The target was a DUF4440 domain-containing protein from unclassified Halobacteriales.

Target sequence: MLTPAACEREIRSLHQFFQAWYHGELPRDRFDRFADALAPSFSRITPEGTVQTRGTVLAGVREEYDRQATKITVQAVQMIDHSNQRALVRYEEQQTPGTDRLSTVLFGPRPDHGESENKGKSERPQPEEPSHKKTEKTTPPPKQERPVWLYLQETSL

Starting binder sequence: NKKEKLIKKIEQQEEKMIEYFKYLDSSDSDSSSDDDDDPYGNEVTLEDLIKINKILLKALKKSQ

Structure prediction before any mutation:
Amino acid sequence: MLTPAACEREIRSLHQFFQAWYHGELPRDRFDRFADALAPSFSRITPEGTVQTRGTVLAGVREEYDRQATKITVQAVQMIDHSNQRALVRYEEQQTPGTDRLSTVLFGPRPDHGESENKGKSERPQPEEPSHKKTEKTTPPPKQERPVWLYLQETSL
Amino acid sequence: NKKEKLIKKIEQQEEKMIEYFKYLDSSDSDSSSDDDDDPYGNEVTLEDLIKINKILLKALKKSQ
């Protein structure tokens, strides 16, 4: 479900990641947090009018590890359109030092494991012990449904 | 006048996006299915981008 709260949380969480990443305050394997947020077809248009693919965006952020001391502030987060399948959200990003931008993101639903059939089972369970039904009631629920970034347009302020 | 500059920047970005997506179309020669409202769910089309920019521009002009 693409709710305003979920989208705002994703925007703020990802920008906290960027700040810590640029400061070198995260282990390098935390880059997967960013990579996992972007749809395979993700594209970004820069303030200069360049369209970047997902791979180009990932490479650029990876190279910026521990390269900047900028403070990143997100404000004015506003969902300006939505449906069950899409959320259009606008926000402002300030970097100090740096530039400010108006960011417009299109979110989609995260493809859950909701493929209709699980015909990829590689093996049969082996009933060596009484493996009754799993005790799932102690499994923590998914903490949140993270919307997927489909498109990002940044316009300089 | 800052709002006017922002609107102009957004319009220029739209022109660049249109050129890019037309380039993609020319390299992908299957243009048979034009409006399937959700074939896979996560691909953004040129039509989507144009709609996004209209919504964004409308919101900016309205906020005066």

All structures described here were computed, and every statement about binding is a prediction drawn from them, not a measurement.

The first variant carried Asp48→Glu in the binder's second helix, where the aspartate had made no lasting contact with the target. Predicted affinity rose, and the variant replaced the starting design as the reference, the best design so far and the basis for further substitutions. Glu48 lay against target Arg86 and formed a salt bridge with it. The extra methylene group probably gave the same negative charge the reach it needed.

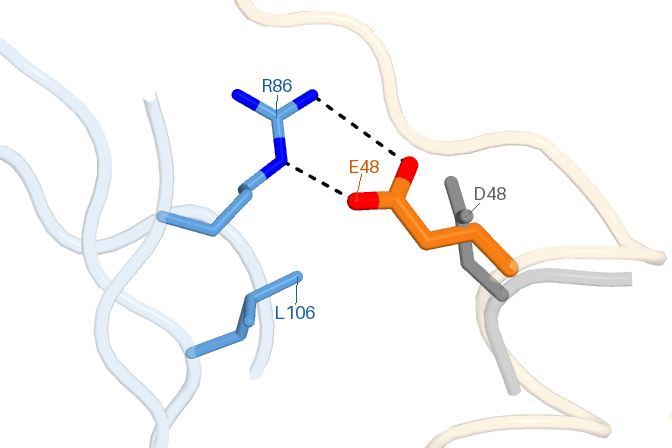
Asp48→Glu beside target Arg86 and Leu106, with the old side chain in gray, the new one in orange and target residues in blue. The close-ups each come from a single predicted structure, whose polar contacts are dashed; a bond that most other predictions lack is treated as absent in the text.

Leu49→Ile + Ile52→Met + Asn53→Gln altered the same helix. Leu49 had rested on target Tyr151 and Ile52 on target Leu88 and Leu106, while Asn53 had hydrogen-bonded to target Gln153. Predicted affinity fell sharply. The binder adopted a different pose, in which none of the new residues held a steady contact. This helical face may depend on a close match of side-chain shapes, although no single substitution could be blamed.

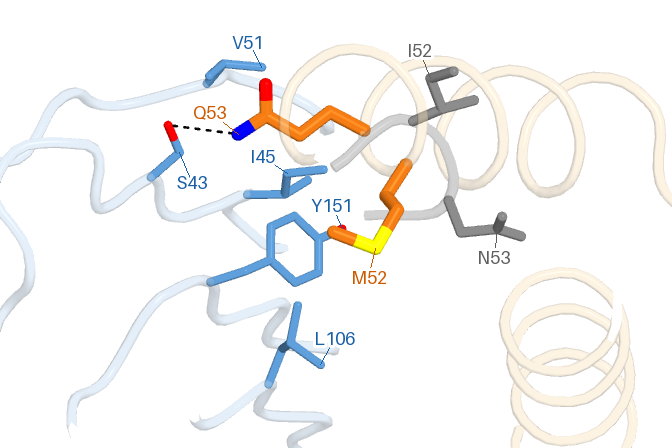
Ile52→Met + Asn53→Gln, with the old binder superposed on the new pose, near target Ile45, Leu106 and Tyr151.

In Leu6→Trp + Glu48→Tyr + Leu60→Pro, the first-helix residue Leu6 had contacted target Leu102, Thr155 and Leu157, Glu48 had paired with target Arg86, and Leu60 had grazed target Arg90. The combination was predicted to impair binding severely. The pose shifted, Trp6 lacked the contact with target Leu157, and Tyr48 met target Leu106 instead of forming the salt bridge. The lost charge, the bulky indole and a proline within the second helix could each have contributed.

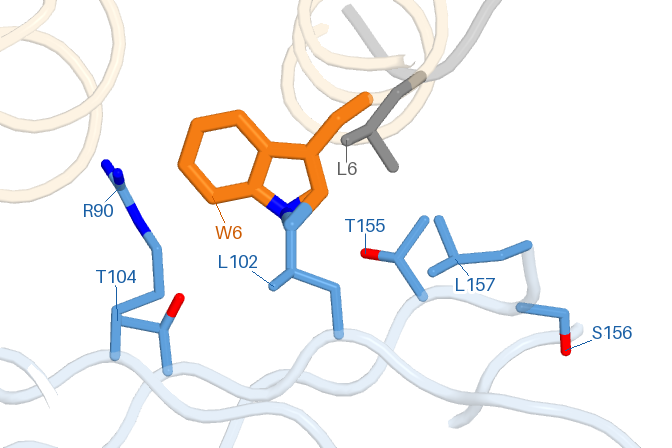
Leu6→Trp among target Leu102, Thr155 and Leu157.

The next variant, Leu6→Arg + Met17→Phe + Leu60→Tyr, changed the same two leucines together with Met17, which had leaned on target Tyr151. It was expected to reduce affinity greatly. The binder could not be placed on the target with confidence, so there were no new contacts to interpret. A charge at the largely nonpolar site of Leu6 was one possible cause, and crowding by the aromatic rings another.

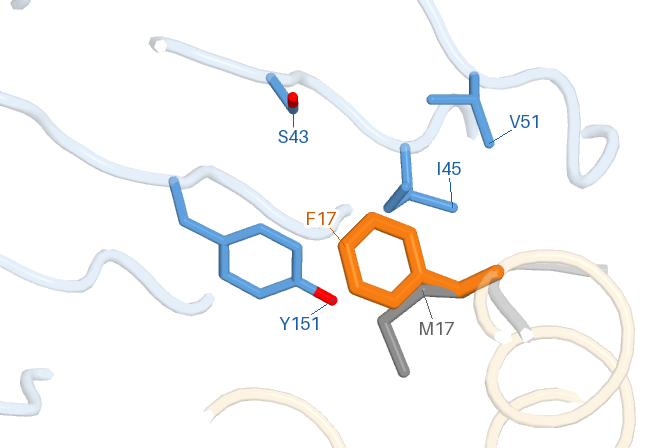
Met17→Phe with target Ser43, Ile45, Val51 and Tyr151.

Lys2→Arg + Phe21→Tyr + Thr45→Ser involved two residues without steady target contacts and Phe21, which had brushed target Ser43 from the first helix. These substitutions were predicted to improve binding, and all three entered the reference. Tyr21 hydrogen-bonded to target Ser43, and binder Leu56 gained contact with target Ile80 and Arg90, while Arg2 and Ser45 remained unengaged. The added tyrosine hydroxyl offered a plausible explanation, but it was not tested alone.

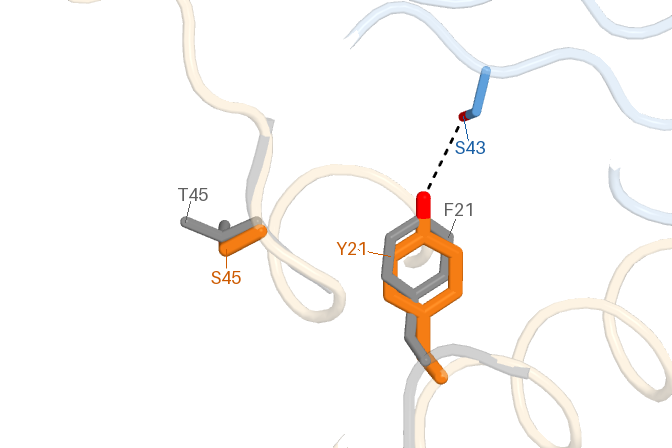
Phe21→Tyr + Thr45→Ser, shown with target Ser43.

Gln13→Met + Tyr40→Asp + Ile55→Tyr spanned both helices and the connecting loop. Gln13 had hydrogen-bonded to target Thr155 and to the backbone of target Thr46 and Glu154. Tyr40 had lain against target Pro111, and Ile55 against target Asp81 and Leu88. Predicted affinity dropped steeply, and no reliable pose emerged. Methionine cannot reproduce the hydrogen bonding of an amide, which may have mattered alongside the other two changes.

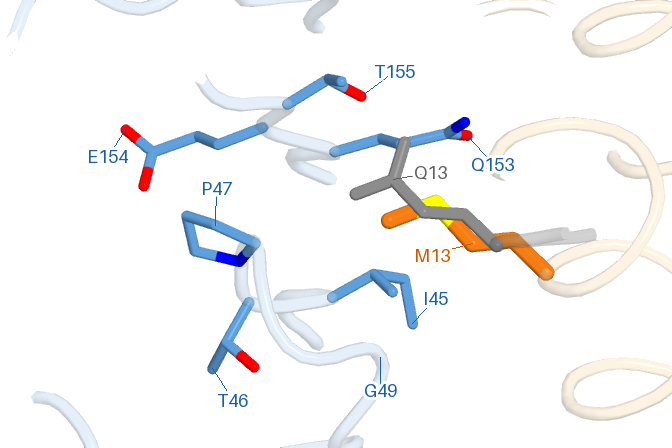
Gln13→Met near target Ile45, Thr46, Glu154 and Thr155.

Ala59→Met replaced a second-helix residue that had touched target Ile80. Predicted affinity fell. Met59 kept that contact, but binder Ile55 lost target Asp81, and binder Leu56 lost target Ile80 and Arg90. The longer side chain seemed to keep its neighbours from settling onto the target's strands.

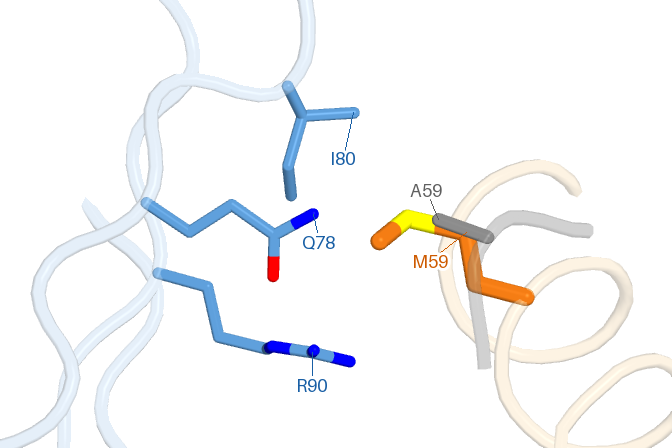
Ala59→Met beside target Gln78, Ile80 and Arg90.

In the loop, Asn42→Ser shortened a residue that had contacted target Leu150 and hydrogen-bonded to the backbone of target Pro109. The substitution was expected to reduce affinity. Ser42 stayed against target Leu150 but lacked the hydrogen bond, and binder Glu48 no longer packed against target Arg86. Serine was probably too short to secure the loop as the amide had.

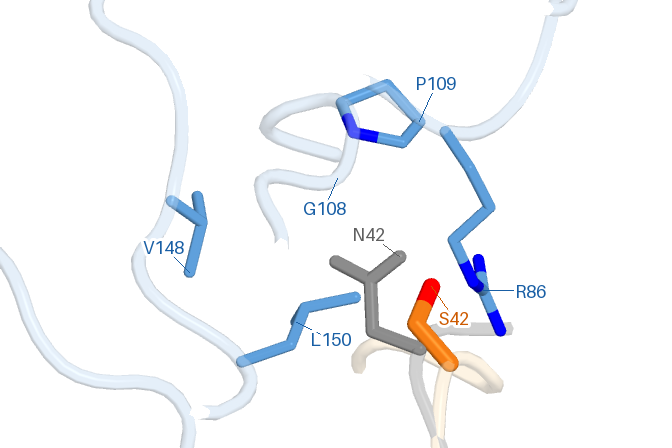
Asn42→Ser with target Arg86, Pro109 and Leu150.

Glu48→Asp restored the starting residue at the position that had been salt-bridged to target Arg86. A large fall in predicted affinity followed. Asp48 found no steady partner, and in the binder's first helix Tyr21 lost its bond to target Ser43 and Met17 its contact with target Tyr151. Together with the first variant, this suggested that a negative charge here was useful only on a side chain long enough to deliver it.

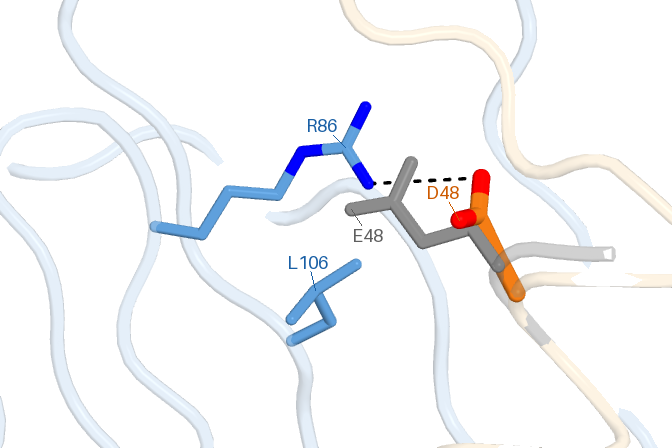
Glu48→Asp beside target Arg86 and Leu106.

Tyr40→His + Ile52→Asp + Leu60→Ile came next. Tyr40 had rested on target Pro111, Ile52 on target Leu88, Leu106 and Tyr151, and Leu60 on target Arg90. Binding was predicted to be greatly impaired. The binder took up another pose, with no persistent contact at any substituted position. The cost of burying a carboxylate in the hydrophobic patch beneath position 52 was a likely contributor, though its effect was not isolated.

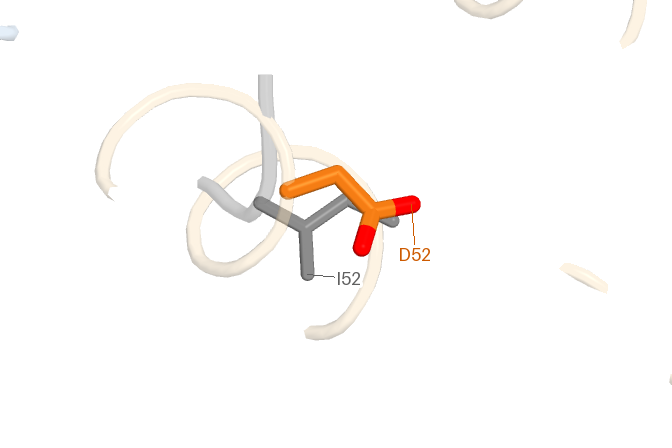
Ile52→Asp, with the old binder superposed on the new pose and no target residue near enough to draw.

Gln12→Ala trimmed a first-helix residue that had no regular partner on the target. Predicted affinity was essentially unchanged, and the reference was kept. Ala12 was equally unengaged, suggesting that this position contributed little to the interface despite adjoining binder Gln13.

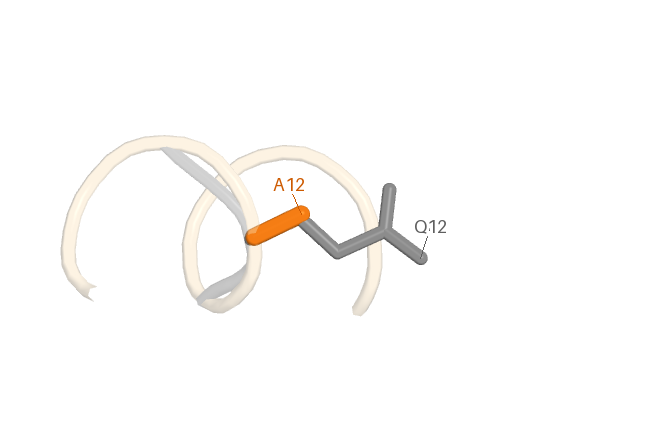
Gln12→Ala, with no target residue near enough to draw.

In Ile10→Leu + Ile55→Tyr + Leu60→Met, Ile10 had contacted target Thr155, Ile55 target Asp81 and Leu88, and Leu60 target Arg90. The variant was expected to reduce affinity markedly. Leu10 preserved its contact, Tyr55 kept only target Leu88, and Met60 merely skimmed target Arg90 and Leu102. Binder Leu6, Met17 and Leu56 also lost packing. The altered shapes may have loosened the fit along both helices, despite added contacts from binder Gln13 and Tyr21.

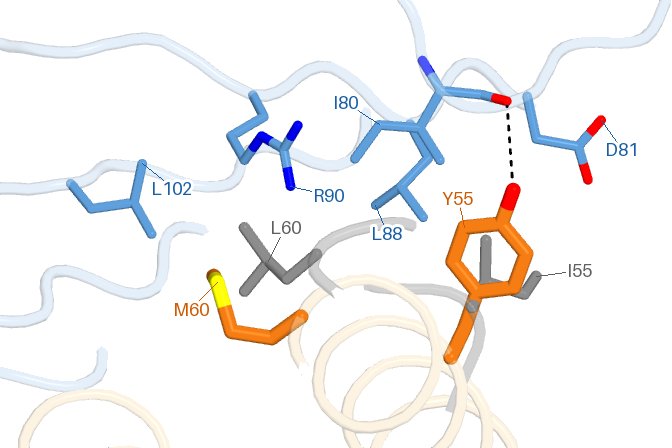
Ile55→Tyr + Leu60→Met near target Asp81, Leu88, Arg90 and Leu102.

Gly41→Gln + Ala59→Ser + Ser63→Glu modified the loop and the end of the second helix. Gly41 had lightly touched target Arg86, Ala59 had sat against target Ile80, and Ser63 had lacked a steady contact. The set was expected to enhance affinity and was carried forward as the new reference. Ser59 retained target Ile80 and hydrogen-bonded to target Arg90, with which Glu63 formed a salt bridge, while Gln41 remained marginal. Polar partners for this arginine probably explained the gain, although their shares could not be separated.

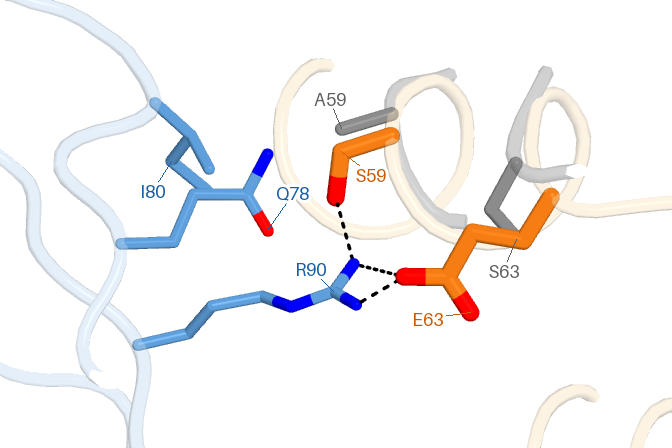
Ala59→Ser + Ser63→Glu with target Gln78, Ile80 and Arg90.

Gln13→Arg + Leu49→Phe + Ile55→Leu was then examined. Besides its hydrogen bonds, Gln13 had fitted against target Ile45, Gln153 and Thr155. Leu49 had contacted target Tyr151, and Ile55 target Ile80, Asp81 and Leu88. Predicted affinity declined. Arg13 kept the hydrogen bonds but lay against target Gly49, Phe49 moved to target Ile45, and Leu55 lacked target Ile80. Binder Lys9 and Tyr21 lost their bonds to target Ser156 and Ser43, respectively, so the changes may have disturbed the seating of the first helix.

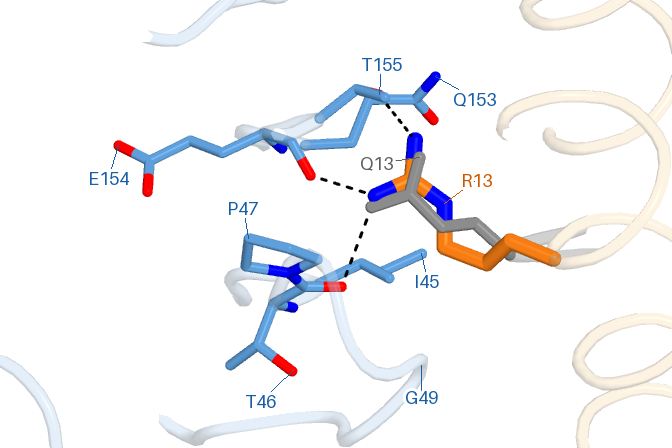
Gln13→Arg among target Thr46, Gly49, Glu154 and Thr155.

In Tyr20→Leu + Ile52→Met + Asn53→Gln, Tyr20 had covered target Val51, Ile52 had met target Leu88 and Leu106, and Asn53 had bonded to target Gln153. Predicted affinity fell far below that of the reference. Yet the new residues kept all these partners, both Met52 and Gln53 also reached target Tyr151, and the loss elsewhere was binder Tyr40's contact with target Pro111. The contacts did not explain so large a fall.

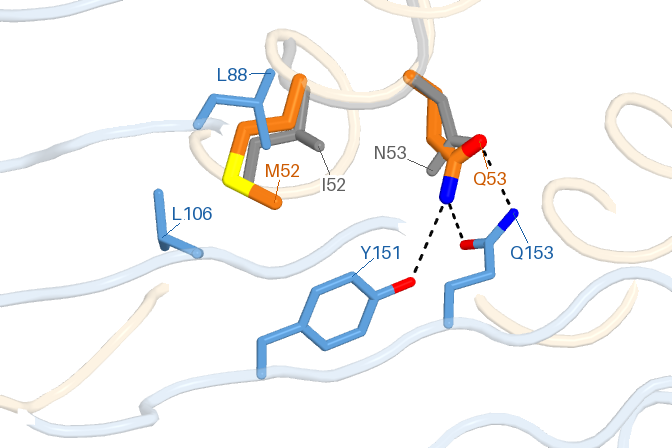
Ile52→Met + Asn53→Gln beside target Leu88, Leu106, Tyr151 and Gln153.

Asn53→Leu, made alone, exchanged the amide bonded to target Gln153 for a nonpolar group of similar size. It was predicted to impair binding strongly. Leu53 made only glancing contact with target Gln153, which now hydrogen-bonded to binder Gln13. Since both variants containing Gln53 had also fared poorly, the site appeared to favour the short length of asparagine as well as its polarity.

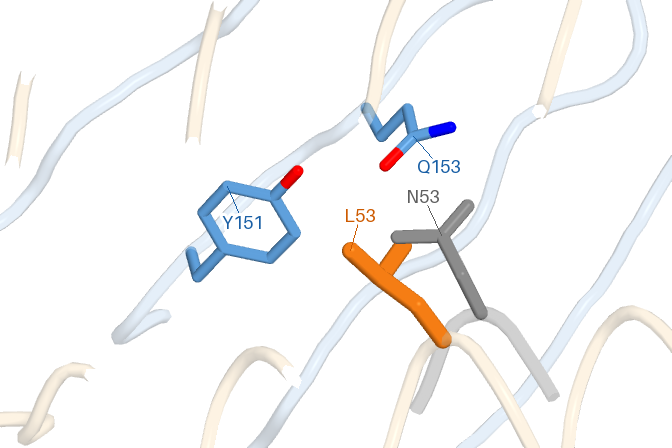
Asn53→Leu with target Tyr151 and Gln153.

Ser29→Ala changed a loop residue that had made no sustained contact with the target. Predicted affinity stayed about level, and the substitution was not retained. Ala29 likewise found no partner, so the hydroxyl was probably dispensable.

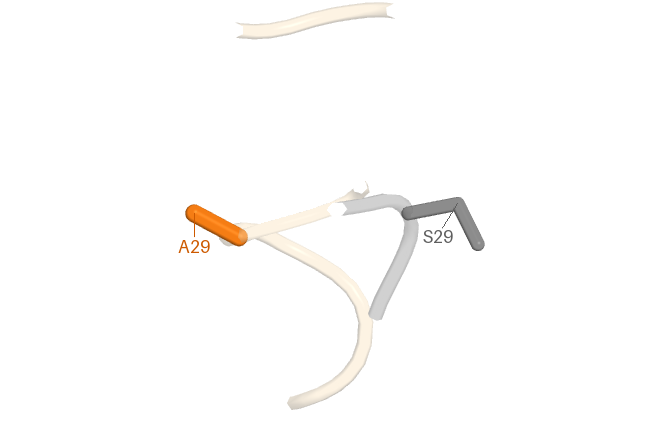
Ser29→Ala, with the old binder superposed on the new pose and no target residue near enough to draw.

Tyr20→Met + Val44→Tyr + Leu56→Ser affected both helices and the loop. Tyr20 had lain on target Val51, Val44 on target Leu106 and Leu150, and Leu56 on target Ile80, Arg90 and Thr104. The combination was expected to reduce affinity drastically, and it yielded no trustworthy pose. Crowding at position 44 and loss of nonpolar surface at position 56 were possible reasons, but neither could be checked against contacts.

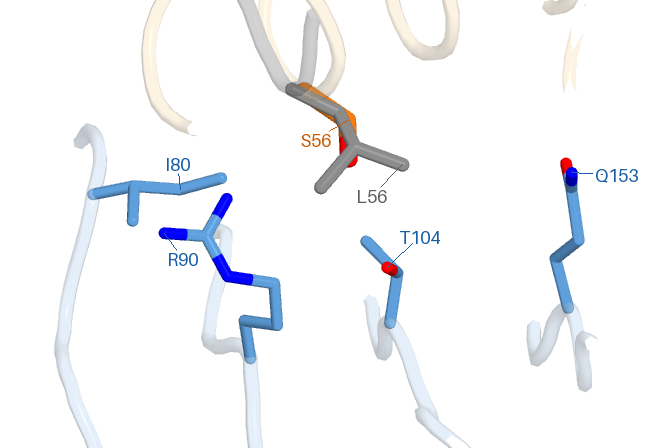
Leu56→Ser near target Ile80, Arg90, Thr104 and Gln153.

In Tyr40→Phe + Ile55→Phe + Ser59→Trp, Tyr40 had contacted target Pro111, Ile55 target Ile80, Asp81 and Leu88, and Ser59 target Ile80 and Arg90. Predicted affinity fell substantially. Phe40 disengaged, Phe55 kept the existing partners, and Trp59 touched both of serine's partners without the hydrogen bond. Binder Leu56 and Leu60 both lost target Arg90. As with Met59, bulk at this position may have displaced neighbouring residues, though the other substitutions could also have contributed.

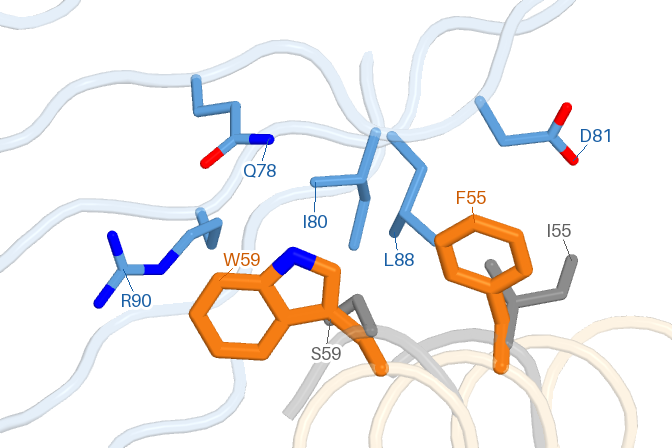
Ile55→Phe + Ser59→Trp with target Ile80, Asp81, Leu88 and Arg90.

The best design overall therefore carried Lys2→Arg + Phe21→Tyr + Gly41→Gln + Thr45→Ser + Asp48→Glu + Ala59→Ser + Ser63→Glu. Its interface was modelled with confidence, and its predicted binding was far better than that of the starting design.

Final binder sequence: NRKEKLIKKIEQQEEKMIEYYKYLDSSDSDSSSDDDDDPYQNEVSLEELIKINKILLKSLKKEQ

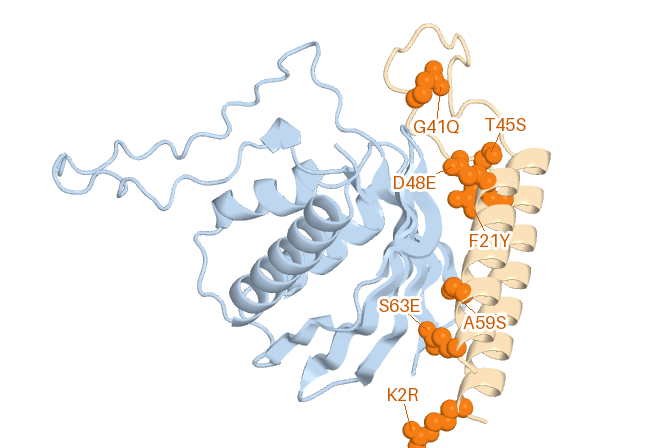
The final complex, with the target in pale blue, the binder in pale orange and side chains that differ from the start as orange spheres.

Taken together, the predictions favoured a binder that covered the target's strands with aliphatic side chains and supplied polar partners of suitable length. Binder Val44, Leu49, Ile52, Ile55, Leu56 and Leu60 lay across the surface that included target Ile80, Leu88, Leu102, Leu106, Leu150 and Tyr151, while binder Leu6, Ile10 and Tyr20 extended the packing along the first helix. Single substitutions gave the clearest support to glutamate at binder position 48 for target Arg86, asparagine at 53 for target Gln153, and asparagine at 42 for the backbone of target Pro109. Combined substitutions pointed, less directly, to glutamine at 13 for the target backbone and Thr155, tyrosine at 21 for target Ser43, and serine at 59 with glutamate at 63 for target Arg90.

Binder positions 12 and 29 accepted alanine with little predicted effect. The predictions disfavoured shortening residue 42 or 48, making residue 53 nonpolar, and placing a bulky side chain at 59. They also went against every combination that put a charge or an aromatic ring in place of the aliphatic interface residues, and even conservative exchanges among those residues fared poorly in the combinations tried. The modelled target thus appeared to favour a close fit of shape and reach over added hydrophobic bulk.